Edits to a minibinder against a Thiofilum TlpA family protein disulfide reductase

The target is a TlpA family protein disulfide reductase from Thiofilum: MIFLKHALYTLLLSLSLLSVALPSHAMTTMAGKPVKMEQLVGKGRWTAIEIWASTCSICRQTIHHLIEIDQRLPTIDVFGISIDDQAGKAEAQRFIQQHKMRFPNFLSNAAEVDAYLVKHADETFLGTPTLLLFSPQGKLVAVQPGPVTATELKDFIKTL

The starting design is an 85-residue minibinder: MSPLYILENFTKFLEKGPDAEEVKRYLKTIIKYVKRMQIKDEEDREEFLDQLDEFEEALEDEDFDDDDREEIEELIDEIREIVRR

Backbone model:
Amino acid sequence: MIFLKHALYTLLLSLSLLSVALPSHAMTTMAGKPVKMEQLVGKGRWTAIEIWASTCSICRQTIHHLIEIDQRLPTIDVFGISIDDQAGKAEAQRFIQQHKMRFPNFLSNAAEVDAYLVKHADETFLGTPTLLLFSPQGKLVAVQPGPVTATELKDFIKTL
Amino acid sequence: MSPLYILENFTKFLEKGPDAEEVKRYLKTIIKYVKRMQIKDEEDREEFLDQLDEFEEALEDEDFDDDDREEIEELIDEIREIVRR
Repeated sequence: MIFLKHALYTLLLSLSLLSVALPSHAMTTMAGKPVKMEQLVGKGRWTAIEIWASTCSICRQTIHHLIEIDQRLPTIDVFGISIDDQAGKAEAQRFIQQHKMRFPNFLSNAAEVDAYLVKHADETFLGTPTLLLFSPQGKLVAVQPGPVTATELKDFIKTL
Repeated sequence: MSPLYILENFTKFLEKGPDAEEVKRYLKTIIKYVKRMQIKDEEDREEFLDQLDEFEEALEDEDFDDDDREEIEELIDEIREIVRR
């Protein structure tokens, strides 16, 4: 009797050690290389990052606005972050190719994006599309749910 | 474009088991959004308000203290006021 209880404790302890602290949801390049938000921002330029998904119909209808920002506002760095996760990588890559998104895109998930927004903006992720604006110093200065035009972004930056 | 596409079903948020601070943050984020986007289509407004009512009803089962519950109710009422304009 007592030996079975001790064996159960040691088995449970070993199982808990095996489950310790693996980052399972890190943002990656499309090739699977880990990337952190800090590597994308704070390089002396404004940075606009759009959160999107391959299954997002509004993203499909409005992604041309982000492409226009990239093409018409040369002082702004542009990136995309897909929340399709690793399971949806092929769909995300097809979306990028179909829409000719020539700026860098990264792969993440909704939970990772939400955790980032909670920590850095005290906001809940409301869905896609959402545009993040970072200052030249790398500070998150705006979180904008919904599509954003090149004119709207340019005008907003002027108010800062 | 319909503002409803951004707002996931309020019930899905509750399924995550949020505490009172998380509920308040969610509602404050929604306040910021509806102030900016203003729901103009009547059918969209009615659906949004119906979903908000369901969210409020689902919160009745949560074990929040009185101060948190009062603040949450004030935030929900603020959202209603903005959307009904």

Every structure and binding outcome here comes from computation, not experiment.

Mutant 1. With the binder edits E8->V, R25->E and K32->Q, the complex is predicted to form far less readily than with the starting design. Originally, R25 on binder helix 2 lies against target V118, D122 and E123 and forms a salt bridge with D122, while binder K32 pairs with target E123. E8 on helix 1 has no lasting contact. The mutant cannot be placed reliably, but reversing one positive charge and removing another probably suits this acidic loop poorly. The starting design stays.

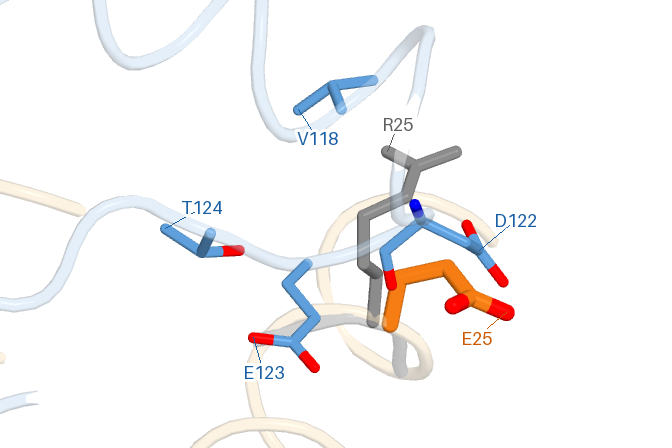
R25->E is laid onto the earlier pose near target V118, D122, E123 and T124, with the old side chain gray, the new one orange and the target's residues blue. The close-ups each come from a single predicted structure, whose polar contacts are dashed; some don't hold up in repeat predictions, and the text doesn't count them.

Mutant 2. Given Y5->D, T29->I and Y33->R, predicted binding drops sharply, and the edits are discarded. Y5 on binder helix 1 normally rests on target I58 and P129. On helix 2, T29 hydrogen-bonds to the backbone of target T124, and Y33 covers target L126 and P145. No dependable pose emerges, so I can only infer that charges fit these nonpolar surfaces badly and that the threonine hydroxyl is missed.

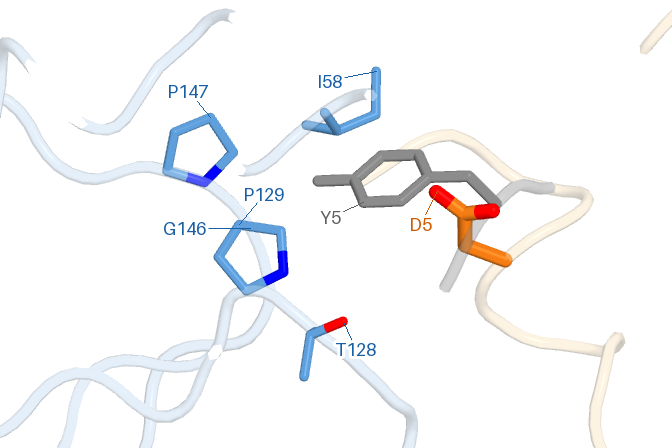
Y5->D is overlaid on the earlier pose beside target I58, T128, P129, G146 and P147.

Mutant 3. Here is how Y5->R, I6->H and R25->K come out: the mutant is expected to bind far worse, so we keep the starting design. Binder Y5 and I6 offer nonpolar surface, the latter to target L126 and P145, and both become more polar. Lysine keeps the charge of binder R25 but lacks its broad guanidinium group. Any of these could matter, and the pose is too uncertain to tell.

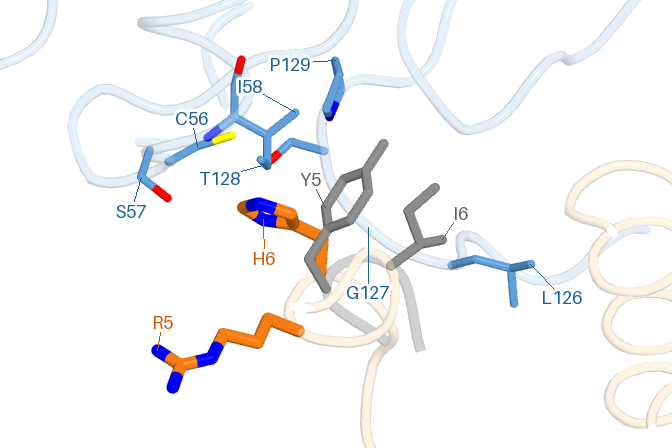
Y5->R and I6->H are superposed on the earlier pose, with target C56 to I58 and L126 to P129.

Mutant 4. For L7->K with R25->H, the modelled interface is far worse than that of the starting design, which stands. Binder L7, on helix 1, has no persistent target contact. Histidine is shorter than arginine and mostly neutral, so it would probably give up the salt bridge to target D122. The mutant has no trustworthy placement, however, and a lysine at position 7 might also disturb the binder's own fold.

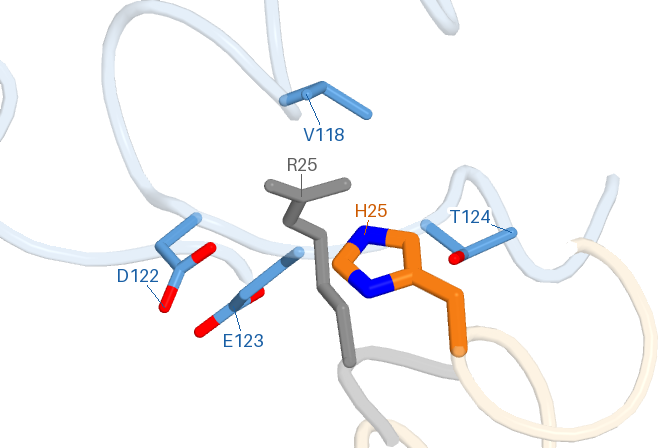
R25->H is shown with target V118, D122, E123 and T124.

Mutant 5. Set against the starting design, the mutant with S2->F, K28->R and E71->Q ranks higher for predicted binding. On binder helix 2, K28 has no steady partner, whereas R28 forms a salt bridge with target D122. Neither position 2 on helix 1 nor position 71 on helix 4 holds a contact, before or after. Binder Y5 also picks up target L126, while binder M1 leaves target P147. The new bridge is a plausible cause, though it is not tested alone. All three edits carry forward.

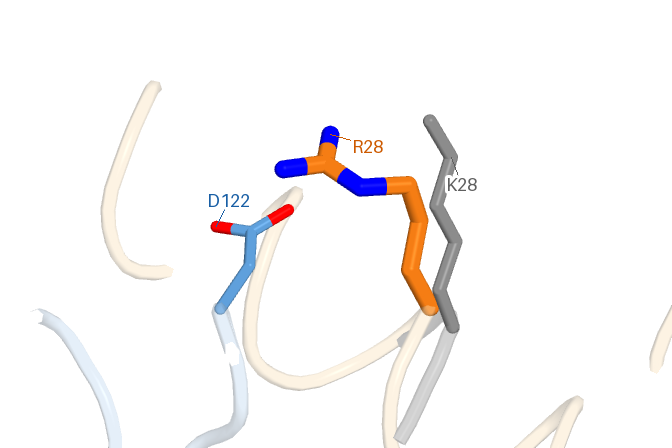
K28->R is shown beside target D122.

Mutant 6. The combination R28->H, T29->I and I30->Y gives a large loss in predicted affinity. With these helix 2 edits the binder takes a different pose. H28 loses the bridge to target D122, and I29 only grazes target L126, without threonine's hydrogen bond to the target T124 backbone. Y30 loses the light touch that I30 has on target L126. The lost polar contacts may be what holds the helix in register. Mutant 5 remains the best design so far.

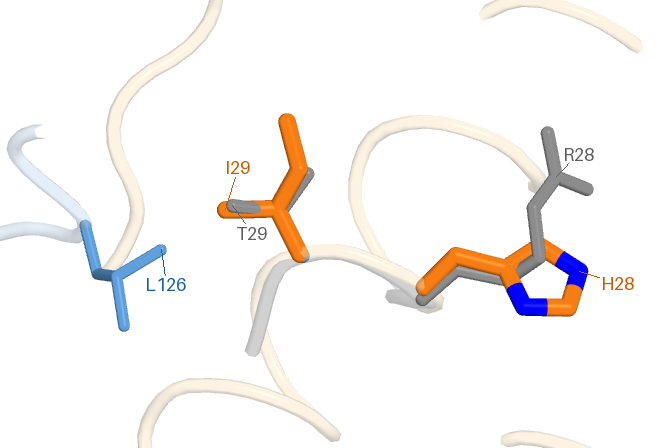
T29->I and R28->H appear with target L126, with the old binder laid onto the new pose.

Mutant 7. After R28->Q and Y33->D, the modelled complex forms far less readily, and neither edit is kept. Binder Q28 no longer pairs with target D122. Binder D33 still meets target P145, but brings a negative charge close to target E123. Helix 1 contacts rearrange too, with Y5 and N9 losing hydrogen bonds to the target backbone. Both edits make helix 2 less positive, which probably counts against it beside an acidic loop.

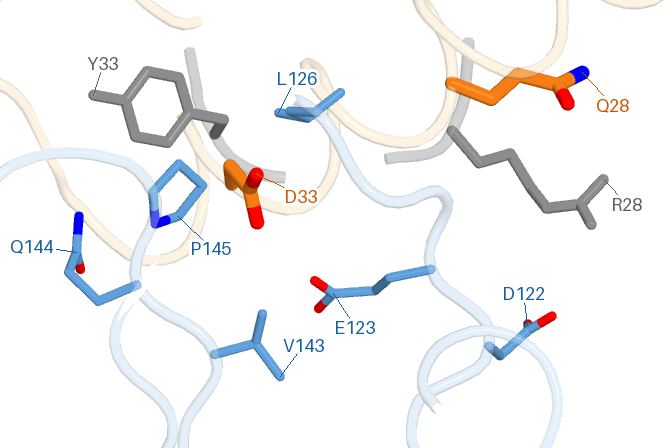
Y33->D and R28->Q are shown with target D122, E123, L126 and V143 to P145.

Mutant 8. Computed binding, given N9->E and T29->K, falls steeply. Binder N9 and T29 normally hydrogen-bond to the target backbone at L126 and T124, respectively. In the shifted pose both bonds are gone: E9 lies on target F125, near the like charge of target D114, and K29 pairs with target E123. A new salt bridge apparently cannot make up for short polar side chains that fit the loop's backbone. We stay with mutant 5.

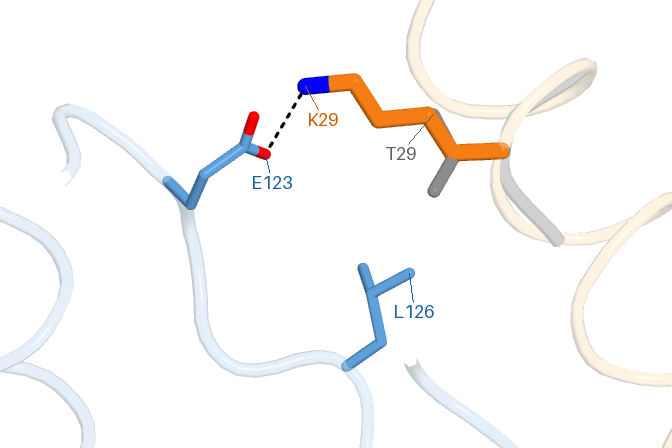
T29->K is shown near target E123 and L126, with the old binder laid onto the new pose.

Mutant 9. Take K16->E, M37->F and Q71->E: this mutant is predicted to bind worse and is set aside. In the binder loop after helix 2, M37 just brushes target Q144, and F37 settles against it more fully. Binder positions 16 and 71 stay out of contact, so the contacts do not explain the loss. The added negative charge may contribute.

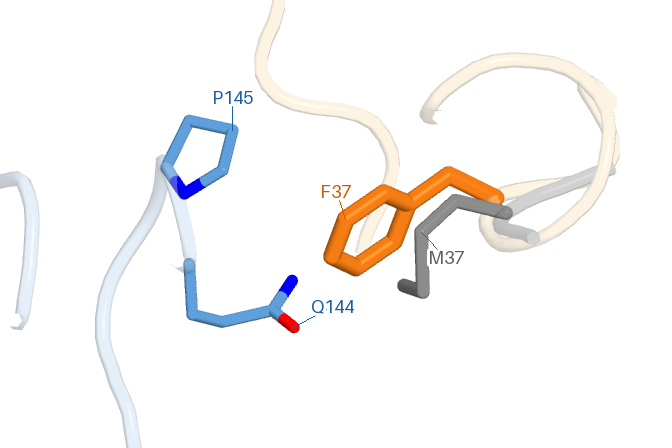
M37->F is shown beside target Q144 and P145.

Mutant 10. With L7->A and V34->L, the predicted interface is better than that of the best design so far. Neither position, on binder helices 1 and 2 respectively, engages the target before or after. Yet binder F2 now lies against target P145 and G146, while binder Y5 gives up contact with target L126 and T128 and its hydrogen bond to the P129 backbone. I suspect that repacking within the binder adjusts how helix 1 sits. Both edits are kept.

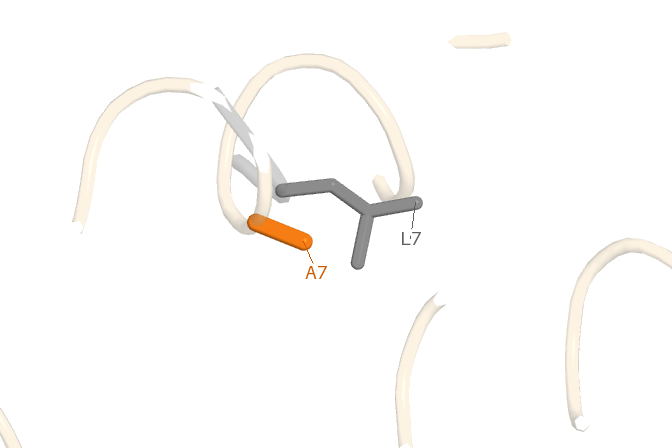
L7->A is shown with no target residue near enough to draw.

Mutant 11. Compared with mutant 10, the pair R25->H and Y33->N ranks far lower for predicted binding and is dropped. Binder H25 hydrogen-bonds to target D122 and T124, but loses arginine's salt bridge and its contact with target V118. Binder N33 still touches target P145. The pose shifts, and binder R28 also loses its bridge to D122. Neutral hydrogen bonds seem a poor substitute for charge pairing here, though the missing ring at position 33 may share the blame.

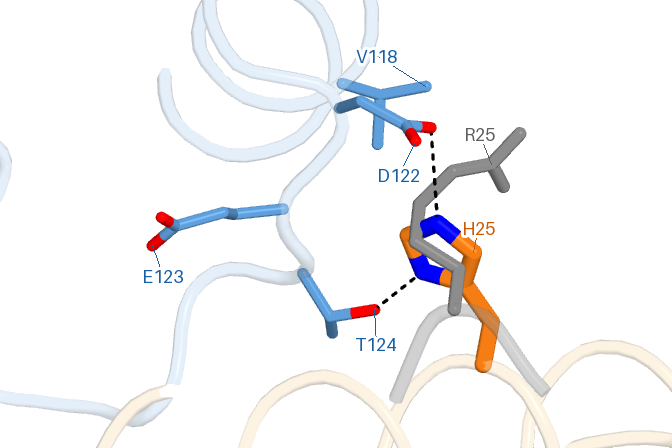
R25->H is drawn with target V118, D122, E123 and T124.

Mutant 12. The set M1->S, Y5->Q and I6->V brings a gain in predicted affinity. Binder Y5 rests on target I58 and G127, whereas Q5 keeps I58 and hydrogen-bonds to the backbone of target T128. Binder positions 1 and 6 still only skim target I58 and L126, respectively. Meanwhile binder F2 gains target T128, and binder Y33 gains target L126. The slimmer glutamine may satisfy the backbone while leaving room for F2, although its effect is not isolated. All three edits enter the best design so far.

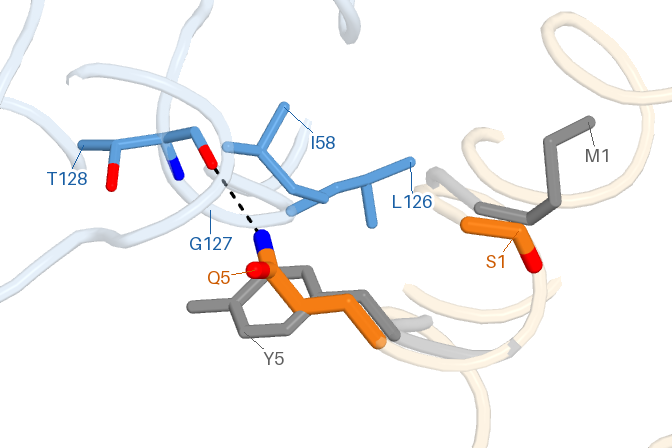
Y5->Q and M1->S are shown with target I58, L126, G127 and T128.

Mutant 13. With F13->Y, M37->T and E81->D, the complex is expected to form about as readily as before. Either ring at position 13 of binder helix 1 only grazes target T124, so the added hydroxyl seems to offer little. Binder T37 makes a glancing contact with target Q144, and position 81 on helix 4 makes none. Mutant 12 is retained.

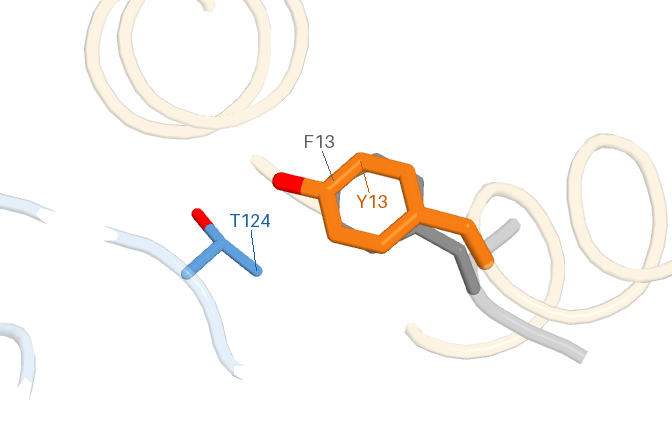
F13->Y is shown beside target T124.

Mutant 14. Predicted binding stays about level given V23->I, E62->M and I82->L. These binder positions, in helix 2, a loop and helix 4, have no regular target contact in either form. Binder Y33 loses its contact with target L126 at no evident cost, suggesting that this particular contact is dispensable. The edits are not adopted.

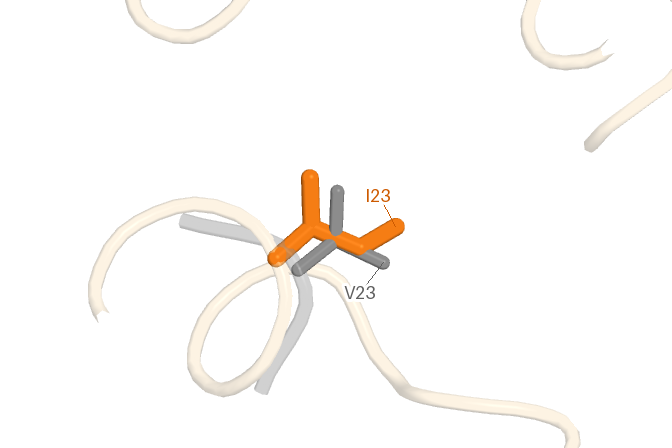
V23->I is shown with no target residue within drawing range.

Mutant 15. As for I31->V, E60->K and E74->D, the mutant is modelled to bind about the same. The edits fall on binder helices 2, 3 and 4, and none of the old or new side chains engages the target. Even the charge reversal seems tolerated, presumably because it lies outside the interface. We keep mutant 12.

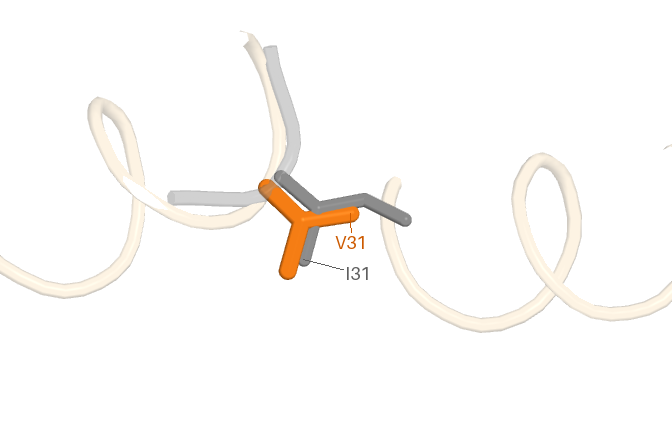
I31->V is shown without target residues, as none is close enough.

Mutant 16. The computed interface for Q5->T with R25->K is far worse than that of the best design so far. Binder T5 scarcely reaches target I58 and T128, and glutamine's hydrogen bond is lost. Binder K25 keeps target V118 and the bridge to D122, but no longer lies along D122 and E123. Binder R28 also loses its bridge, and the binder Y26 backbone its hydrogen bond to target T124. Reach and shape seem to matter beyond polarity and charge, though the two edits cannot be separated. Neither is kept.

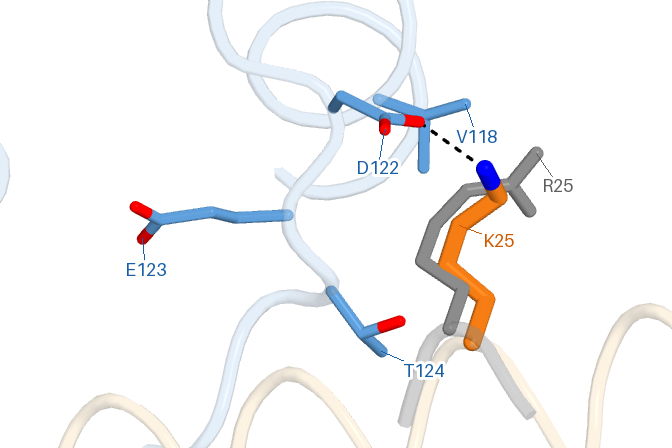
R25->K is shown with target V118, D122, E123 and T124.

Mutant 17. Next to mutant 12, the pair F13->Y and E22->D ranks about equally for predicted binding. Both binder positions, on helices 1 and 2, barely reach target T124 before or after. These conservative edits at the rim appear to change little, and they are not carried forward.

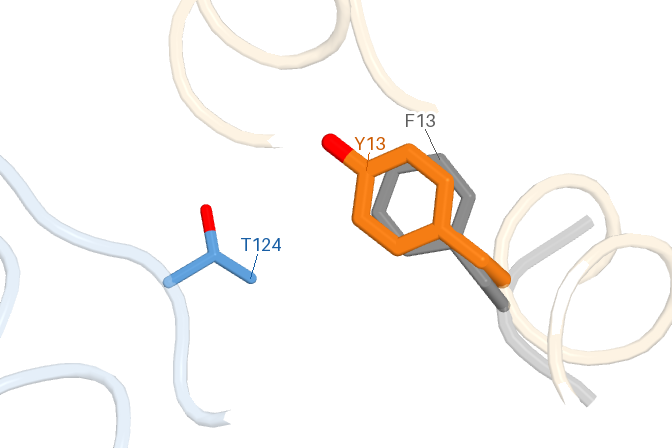
F13->Y is drawn next to target T124.

Mutant 18. The edits I31->V, M37->T and D77->N leave predicted affinity roughly unchanged. Binder T37 again brushes target Q144, where M37 has no steady contact, and positions 31 and 77 remain clear of the target. So light a touch apparently adds little, and the edits are left out.

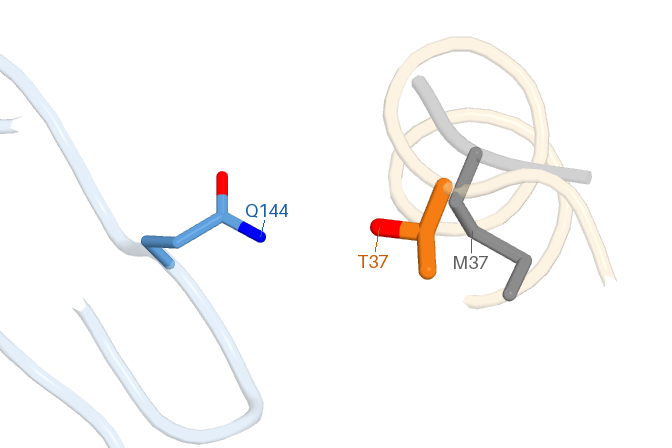
M37->T is shown beside target Q144.

The best design overall is mutant 12, which carries M1->S, S2->F, Y5->Q, I6->V, L7->A, K28->R, V34->L and E71->Q. It is predicted to bind far better than the starting design, and its interface is modelled with confidence.

Its sequence is: SFPLQVAENFTKFLEKGPDAEEVKRYLRTIIKYLKRMQIKDEEDREEFLDQLDEFEEALEDEDFDDDDREQIEELIDEIREIVRR

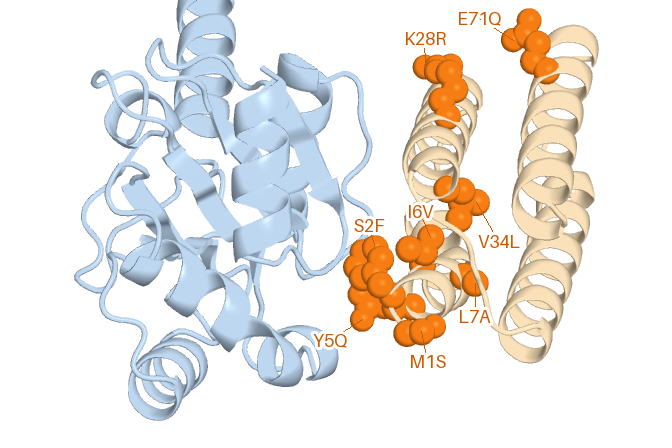
The final complex has the target in pale blue and the binder in pale orange, with side chains that differ from the start as orange spheres.

What the predictions favor against this target is, first, a positive face on binder helix 2: arginines at 25 and 28 for target D122, and lysine at 32 for target E123. Every mutant that replaces R25 fares far worse, even with lysine, although each carries other edits too. They also favor neutral polar side chains of the right length to hydrogen-bond with the target's loop backbone, with binder Q5 reaching target T128, N9 reaching L126 and T29 reaching T124.

Around those bonds, the favored design supplies aromatic and aliphatic surface. Binder F2 covers target I58, G127 to P129, P145 and G146, while binder Y26, I30 and Y33 gather around target L126, with Y33 also on P145. Binder R36 hydrogen-bonds to target Q144 and the V143 backbone, though neither it nor Y26 is tested by an edit. The predictions argue against acidic residues facing target D122 and E123, charges at binder positions 5, 9, 29 and 33, and loss of the T29 hydroxyl. Edits outside the interface often leave predicted binding level, but those that may alter helix packing or overall charge deserve a check.